# Mutating a minibinder against a ferredoxin subunit

The target is the ferredoxin subunit of a non-heme iron oxygenase from Alphaproteobacteria, and the binder is a 63-residue miniprotein.

Target sequence: MSRTGHVELWITVATQSKLAPGQILGLRIGDRHIAIYNVDGEYFATNNVCTHAFALLHEGYLDGHVIECPLHGGCFDIRNGEGLGAPIIHDLKTYETRIVGDDIQIRLPSE

Starting binder: PPLPGYEFIEEEKTIQLVDAIDKNGKKRRLWVFVTFDIYESKKGHTPVLINLKILGEAPVENQ

Folding the sequences together gives this model.
């Protein structure tokens, strides 16, 4: 590679005004569906597609750090992606988030 | 539209100065051109990244 390759990028995806406490922002980056959660000013990010069936988690129900899928009620801990019982078998992928000024950024893995 | 039931609102094109980590683990700063298509549903706006192009590394002070 004649130039230095880039493995990870911190991309701004929204401003804080677009994601109030208790809300979930759904977004897509290429083939990745991503959900970003604001829990009392702390931000978390996971895959937005439930691991049990195709449903978008940002359309589900957030209670504390638990996201409930709107389709079959499967639950996950948004802090680490852990499935919290049946019907969930597989955990969610998570992404790192940060706030820079007013910007909500996520750390995208390699291309 | 890329999501069922979502309506296209607008396309946003921006240039961001972003932090990056190269293959050797070294931190870099890059200018990137980013295009989002913004959709709306009952849950609010949903950005969809449709293009990300690295324009170049940020200028450094004279070395």
């Amino acid at each position: 590679m004649s130039r230095t390759g880039h493995v990870e990028l911190w991309i701004t995806v929204a401003t804080q005004s677009k994601l109030a406490p208790g809300q979930i922002l759904g977004l897509r980056i290429g083939d990745r569906h991503i959900a970003i959660y604001n829990v009392d000013g702390e931000y978390f990010a996971t895959n937005n597609v439930c691991t049990h069936a195709f449903a978008l988690l940002h359309e589900g129900y957030l209670d504390g750090h638990v996201i409930e899928c709107p389709l079959h009620g499967g639950c996950f801990d948004i802090r680490n992606g852990e499935g919290l019982g049946a019907p969930i078998i597989h955990d969610l992928k998570t992404y790192e988030t940060r706030i820079v000024g007013d910007d909500i950024q996520i750390r995208l893995p390699s291309e | 539209p890329p999501l069922p039931g979502y309506e296209f609102i607008e396309e946003e094109k921006t240039i961001q100065l972003v932090d990056a980590i190269d293959k050797n683990g070294k931190k870099r700063r890059l200018w990137v051109f980013v295009t989002f298509d913004i959709y709306e549903s009952k849950k609010g706006h949903t950005p969809v990244l449709i293009n990300l192009k690295i324009l170049g590394e940020a200028p450094v002070e004279n070395q």

All structures and binding outcomes here are computed, and none is measured.

At the start, the binder's first strand pairs with the target's strand around Glu8 and Trp10, and its third strand hydrogen-bonds to the backbone of target Arg28. Binder side chains cover a hydrophobic patch comprising the target's Leu9, Ile11, Val13, Leu27 and Ile29, while binder loops reach target His58 and Glu59.

Each mutant is built on the best design so far, the incumbent, and compared with it. Mutations always refer to the binder.

## Q16S and V48Q

Binder Gln16 rests against target Thr12 and hydrogen-bonds to its backbone, while Val48 contacts target Arg28. With both mutations, predicted affinity will probably fall sharply.

The mutant cannot be placed reliably on the target. Serine may be too short to replace glutamine, and glutamine suits a strand less well than valine, but their effects are not separated here. The starting design remains the incumbent.

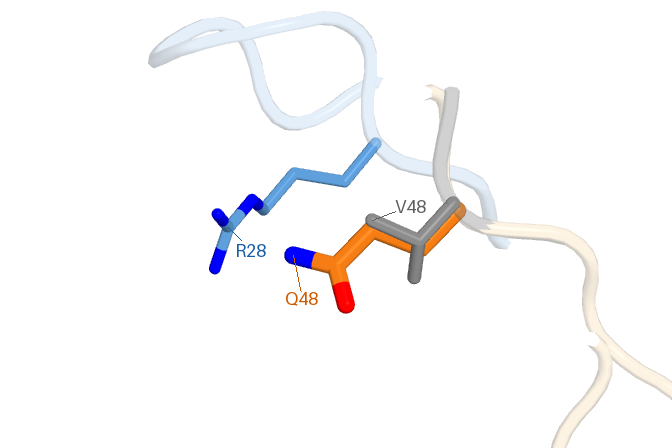
V48Q near target Arg28, with the mutant laid onto the earlier pose and the old side chain gray, the new one orange and target residues blue. Here and below, any dashes link polar atoms that lie close in one sampled model; some don't hold up in repeat predictions, and the text doesn't count them.

## V18T and I21F

Binder Val18 only grazes target Leu9, Trp10 and Ile11, and Ile21 makes backbone hydrogen bonds with target Val7 and Glu8. The predicted binding call is an improvement, and both mutations are carried forward.

Thr18 sits against the target's Leu9 and Trp10 and hydrogen-bonds to the Trp10 backbone. Phe21 keeps the bond to target Glu8 and reaches Arg107, although some contacts with target His6 disappear. Threonine adds a hydroxyl to valine's branched shape, and phenylalanine offers a broad face, so either could be responsible.

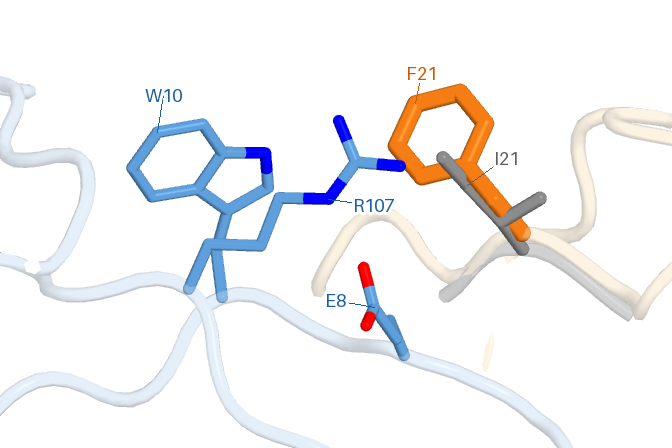
I21F with target Glu8, Trp10 and Arg107.

## L3V and D19R

Binder Leu3 now just brushes target His33. Asp19 pairs with the backbone of target Trp10 and forms a salt bridge with target Arg98. Against the incumbent, this mutant is expected to lose heavily on binding, and it is dropped.

No dependable pose emerges. Arginine at position 19 would face another positive charge, a plausible cause, though L3V may contribute.

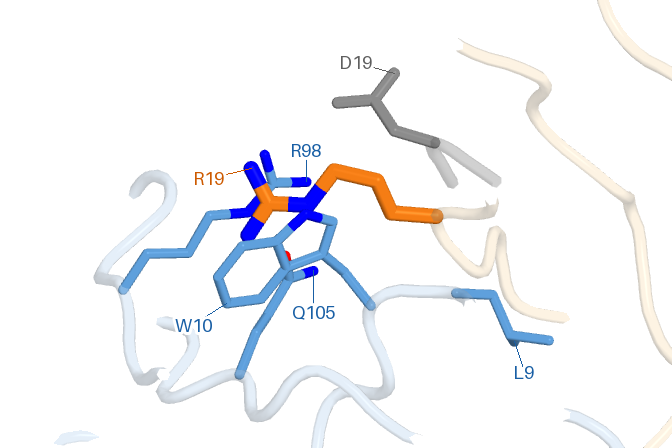
D19R laid onto the earlier pose, with target Leu9, Trp10, Arg98 and Gln105.

## L3R and K43E

Binder Leu3 has only its glancing contact with target His33, while Lys43 lies against target His58 and Glu59. With these mutations, modelled affinity will probably decrease, so neither is kept.

The pose is again uncertain. Glu43 might be repelled by target Glu59, but the accompanying arginine prevents a firm attribution.

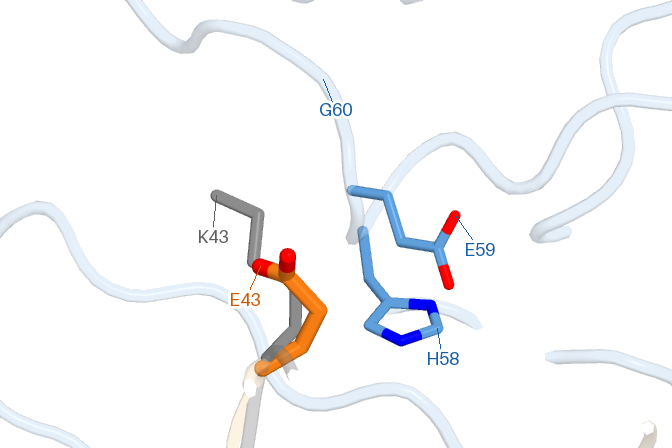
K43E with target His58, Glu59 and Gly60.

## D22M and K23R

Binder Asp22 skims target His6 and Val7, and Lys23 skims His6. The computed call is greatly weakened binding, and the incumbent stands.

The mutant has no well-defined placement, which the loss of such faint contacts does not explain. Asp22 may help shape the binder's adjoining loop, as aspartates often do.

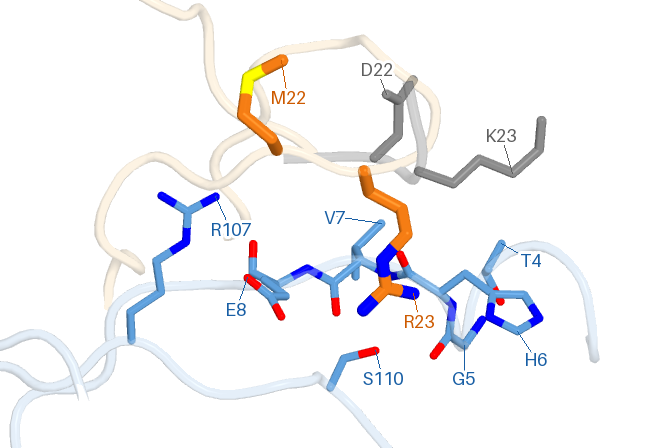
K23R and D22M laid onto the earlier pose, near target Gly5, His6, Val7 and Glu8.

## D19N and S41E

Binder Asp19 holds the salt bridge to target Arg98, and Ser41 lightly touches target His58. This mutant is predicted to lose to the incumbent by a wide margin and is discarded.

It finds no trustworthy pose. Asparagine has aspartate's shape without its charge, which suggests that the charge matters, although S41E could also be at fault.

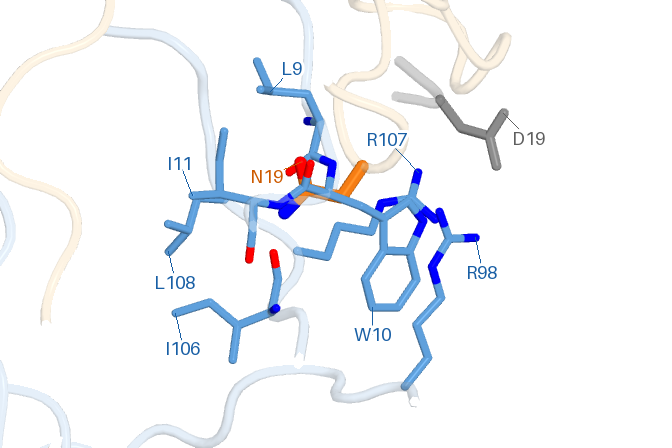
D19N laid onto the earlier pose, with target residues including Trp10 and Arg98.

## K23E

Binder Lys23 makes only marginal contact with target His6. When it becomes glutamate, predicted affinity will probably decline, so lysine stays.

Glu23 touches the same histidine just as lightly, and binder Leu52 gains contact with target Leu9. These contacts do not account for the decline.

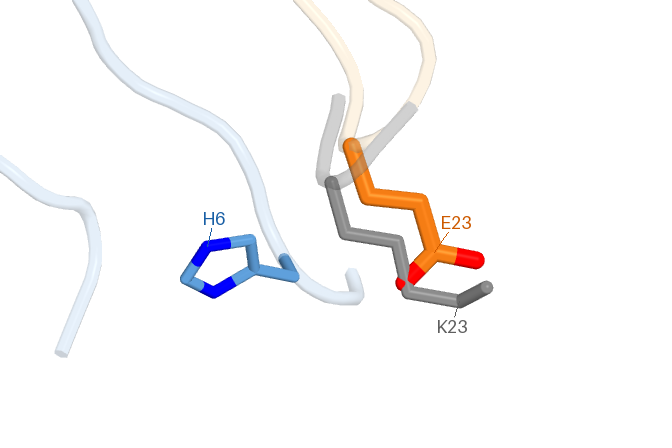
K23E beside target His6.

## L49I

Binder Leu49 makes a backbone hydrogen bond with target Arg28 and leans on target Ile29. The modelled call is stronger binding, making this mutant the incumbent.

The pose shifts, and Ile49 lies against target Arg28. Binder Phe21 now meets target Trp10, Leu30 meets target Leu9, and His45 meets target His58, while contacts with the target's Leu9, Leu25 and Glu59 are lost elsewhere. Isoleucine favors strands, so the benefit may come from reseating the sheet.

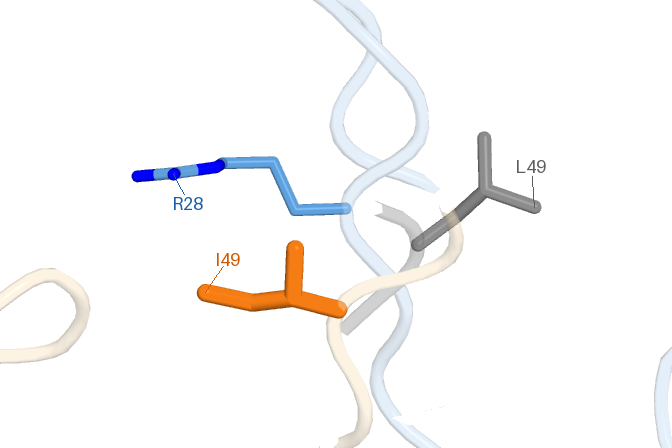
L49I beside target Arg28, with the old binder laid onto the new pose.

## F21I and T46I

Binder Phe21 covers target Trp10 and pairs with the backbone of target Glu8, while Thr46 grazes target Leu25. Against the incumbent, the pair is expected to lose badly, and it is rejected.

Ile21 keeps the backbone bond but loses the tryptophan. Ile46 contacts target His58 in a shifted pose, where binder Tyr6 loses its hydrogen bond to that histidine and His45 leaves target His58 and Glu59. New backbone bonds elsewhere apparently cannot compensate.

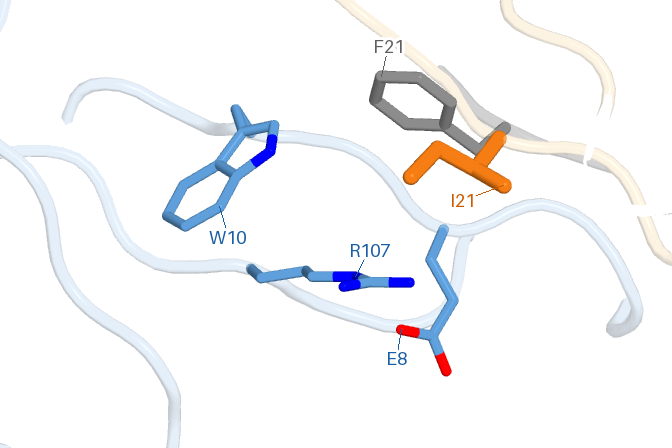
F21I with target Glu8, Trp10 and Arg107.

## K23E and T46I

Binder Lys23 and Thr46 lightly touch target His6 and Leu25, respectively. With both replaced, computed affinity will probably drop steeply, so the incumbent is retained.

Ile46 meets target Gly26 and His58, the pose shifts, and the same Tyr6 and His45 interactions vanish. This repetition suggests that isoleucine displaces its neighbors around target His58, though K23E was already unfavorable alone.

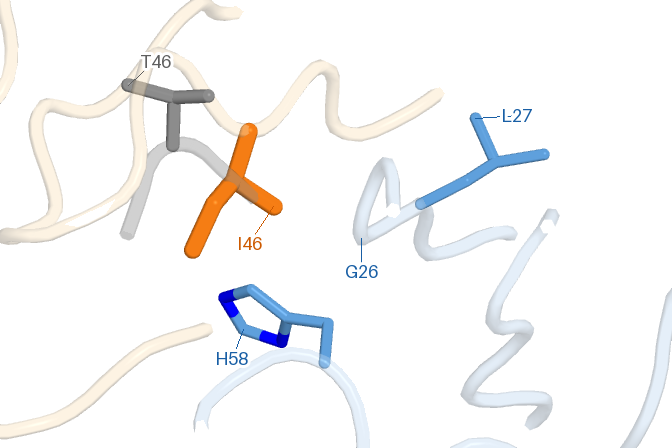
T46I with target Gly26, Leu27 and His58, the old binder laid onto the new pose.

## D19Y and V48W

Binder Asp19 bridges to target Arg98, and Val48 makes backbone hydrogen bonds with target Gly26 and Arg28. The predicted call is much weaker binding, and neither mutation survives.

The backbone bonds persist, and Trp48 reaches the target's Lys18, Leu25 and Leu27. However, the salt bridge is gone, as are the contacts of binder Phe21 with target Trp10 and Leu30 with target Leu9. Added bulk seems a poor exchange for these.

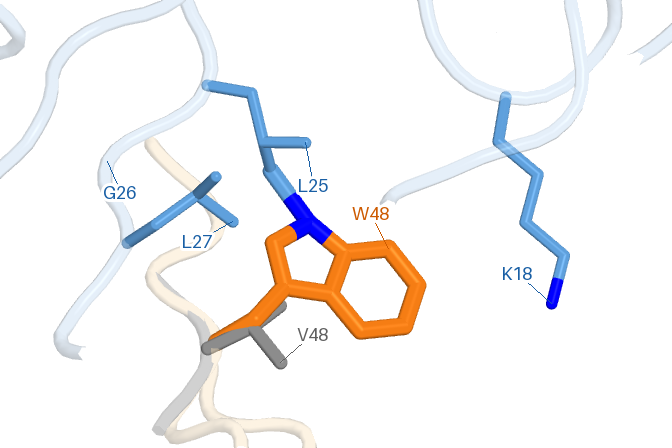
V48W with target Lys18, Leu25, Gly26 and Leu27.

## Q16S

Binder Gln16 still lies against target Thr12 and hydrogen-bonds to its backbone. Against the incumbent, Q16S likely loses on predicted binding, so glutamine is kept.

Ser16 makes no lasting target contact. Because this mutation comes alone, it supports the earlier suspicion that serine lacks the necessary reach.

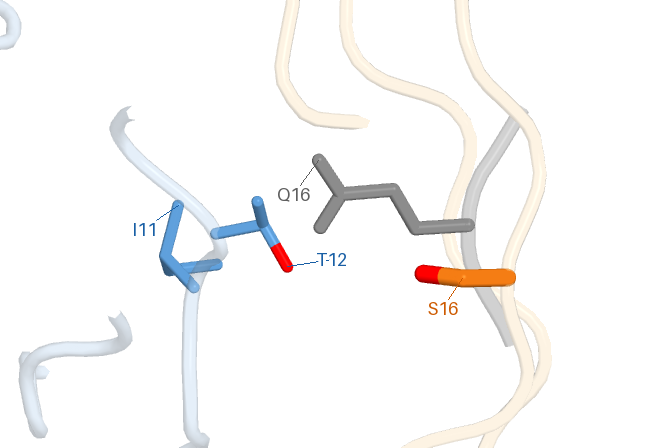
Q16S with target Ile11 and Thr12.

## T18I and K23E

Binder Thr18 hydrogen-bonds to the backbone of target Trp10, and Lys23 brushes target His6. With these mutations, modelled affinity will probably fall a long way, and the mutant is set aside.

No reliable pose is found. Isoleucine lacks threonine's hydroxyl, which may explain why the loss exceeds that from K23E alone, although that test used an earlier incumbent.

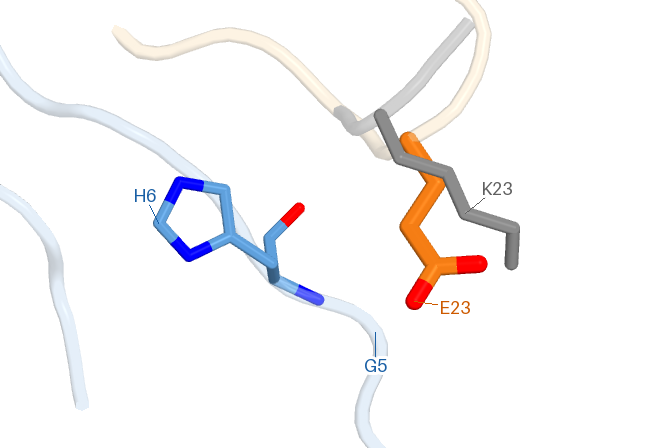
K23E laid onto the earlier pose, near target Gly5 and His6.

## P2N

The backbone of binder Pro2 accepts a hydrogen bond from target Arg28. The computed call for P2N is weakened binding, and proline remains.

Asn2 has no persistent contact with the target. Proline's ring may hold the backbone in position, so even a backbone interaction can depend on the side chain.

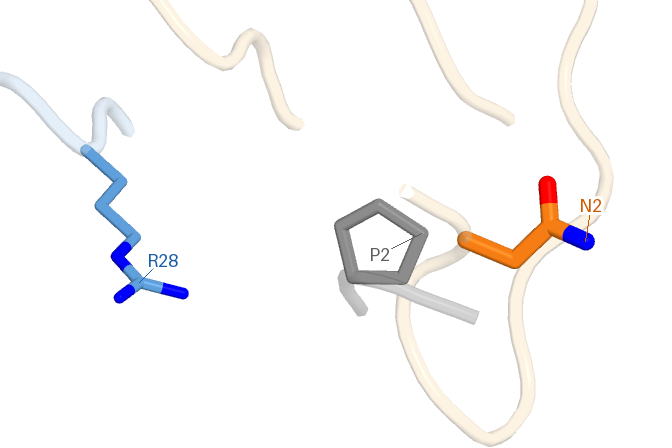
P2N near target Arg28.

## F36W

Binder Phe36 sits against target Val13. Tryptophan here is expected to lose to the incumbent on binding and is not adopted.

Trp36 touches both Thr12 and Val13 of the target, and binder Val48 gains target Leu27. Yet binder Phe21 and Leu30 lose target Trp10 and Leu9, as they did in the mutant containing V48W. The larger ring may disturb the fit farther along the sheet.

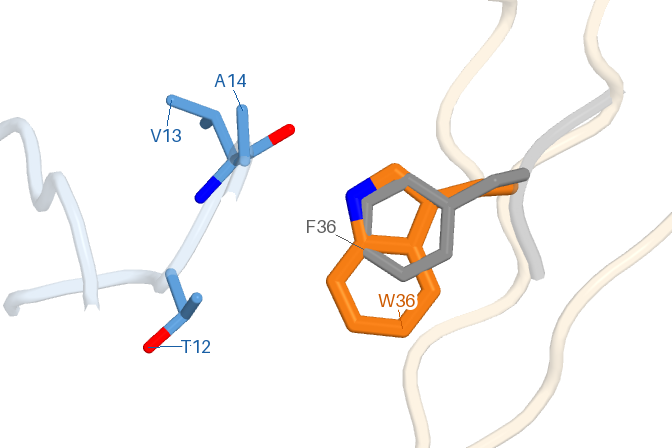
F36W with target Thr12, Val13 and Ala14.

## P47G and E57L

Binder Pro47 rests on target Gly26, while Glu57 just reaches target Met1. With both mutations, predicted affinity will probably increase, and this mutant becomes the incumbent.

Gly47 hardly touches the target, and Leu57 has no stable contact. Instead, binder Thr46 gains a backbone hydrogen bond with target Gly26, and both Thr46 and Val48 settle against target Leu25. Binder Leu30 and His45 release target Leu9 and His58. Removing proline may free the strand to pair better, but E57L's share is unknown.

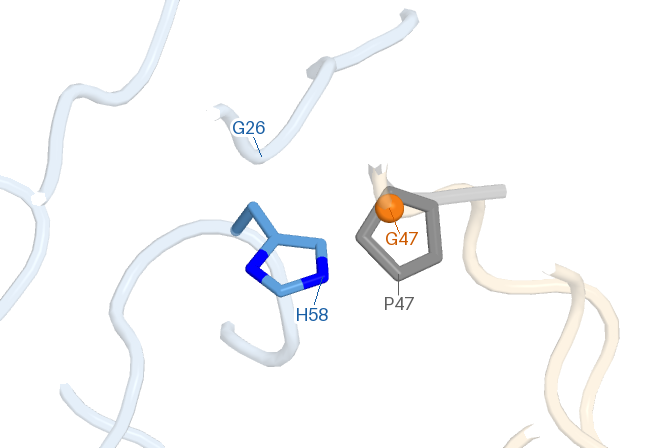
P47G with target Gly26 and His58.

## Y6E and R28E

Binder Tyr6 hydrogen-bonds to target His58 and Glu59 and lies against the latter. The binder's own Arg28 has no sustained target contact. The modelled call is severely weakened binding, leaving the incumbent in place.

Glu6 forms a salt bridge with target Arg28, and binder Glu28 hydrogen-bonds to target His6. However, the tyrosine's interactions are lost, along with binder Pro2's bond to target Arg28 and Val32's contact with target Ile11. The new polar contacts appear to be worth less than those they displace.

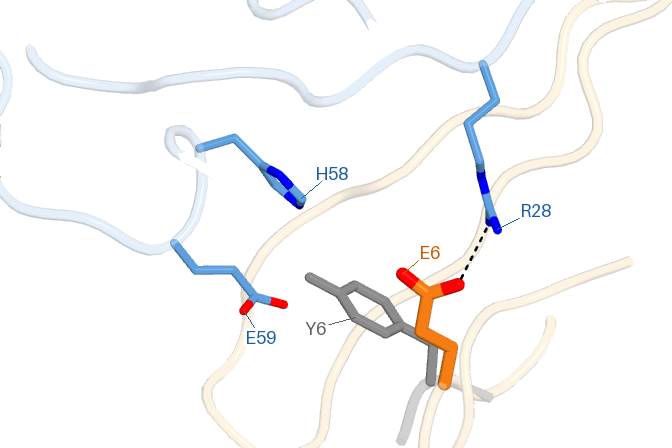
Y6E with target Arg28, His58 and Glu59.

## The resulting design

The best design carries V18T, I21F, P47G, L49I and E57L. It has a confidently modelled interface and is predicted to bind far better than the starting design.

Final binder: PPLPGYEFIEEEKTIQLTDAFDKNGKKRRLWVFVTFDIYESKKGHTGVIINLKILGLAPVENQ

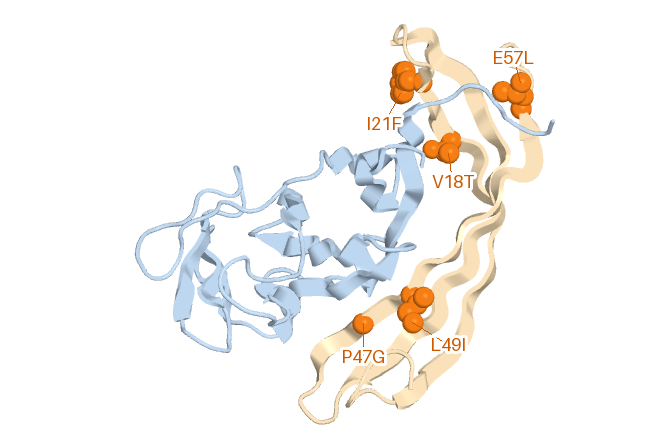
The whole complex, with the target pale blue, the binder pale orange and side chains that differ from the start as orange spheres.

## What this target wants

The predictions favor a binder that pairs with two target strands, one from Val7 to Trp10 and the other from Gly26 to Arg28. On the binder's first strand, they favor a long polar Gln16 reaching target Thr12, a hydroxyl-bearing Thr18 and an aromatic Phe21 at target Trp10, and an acidic Asp19 opposite target Arg98. Only Gln16 is tested alone, so the others are less certain.

On the binder's third strand, the favored arrangement is Thr46, a flexible Gly47 and branched Val48 and Ile49. Binder Val32, Phe36, Ile50 and Leu52 cover the target's hydrophobic patch. At the margins, the predictions favor keeping binder Pro2 by target Arg28, Tyr6 by target His58 and Glu59, and lysine at position 23.

They discourage shortening binder Gln16, enlarging Phe36 to tryptophan and placing glutamate at position 23. On evidence from paired mutations, they also discourage removing the charge at 19, isoleucine at 46 and tryptophan at 48. A new contact deserves caution whenever it costs established ones elsewhere.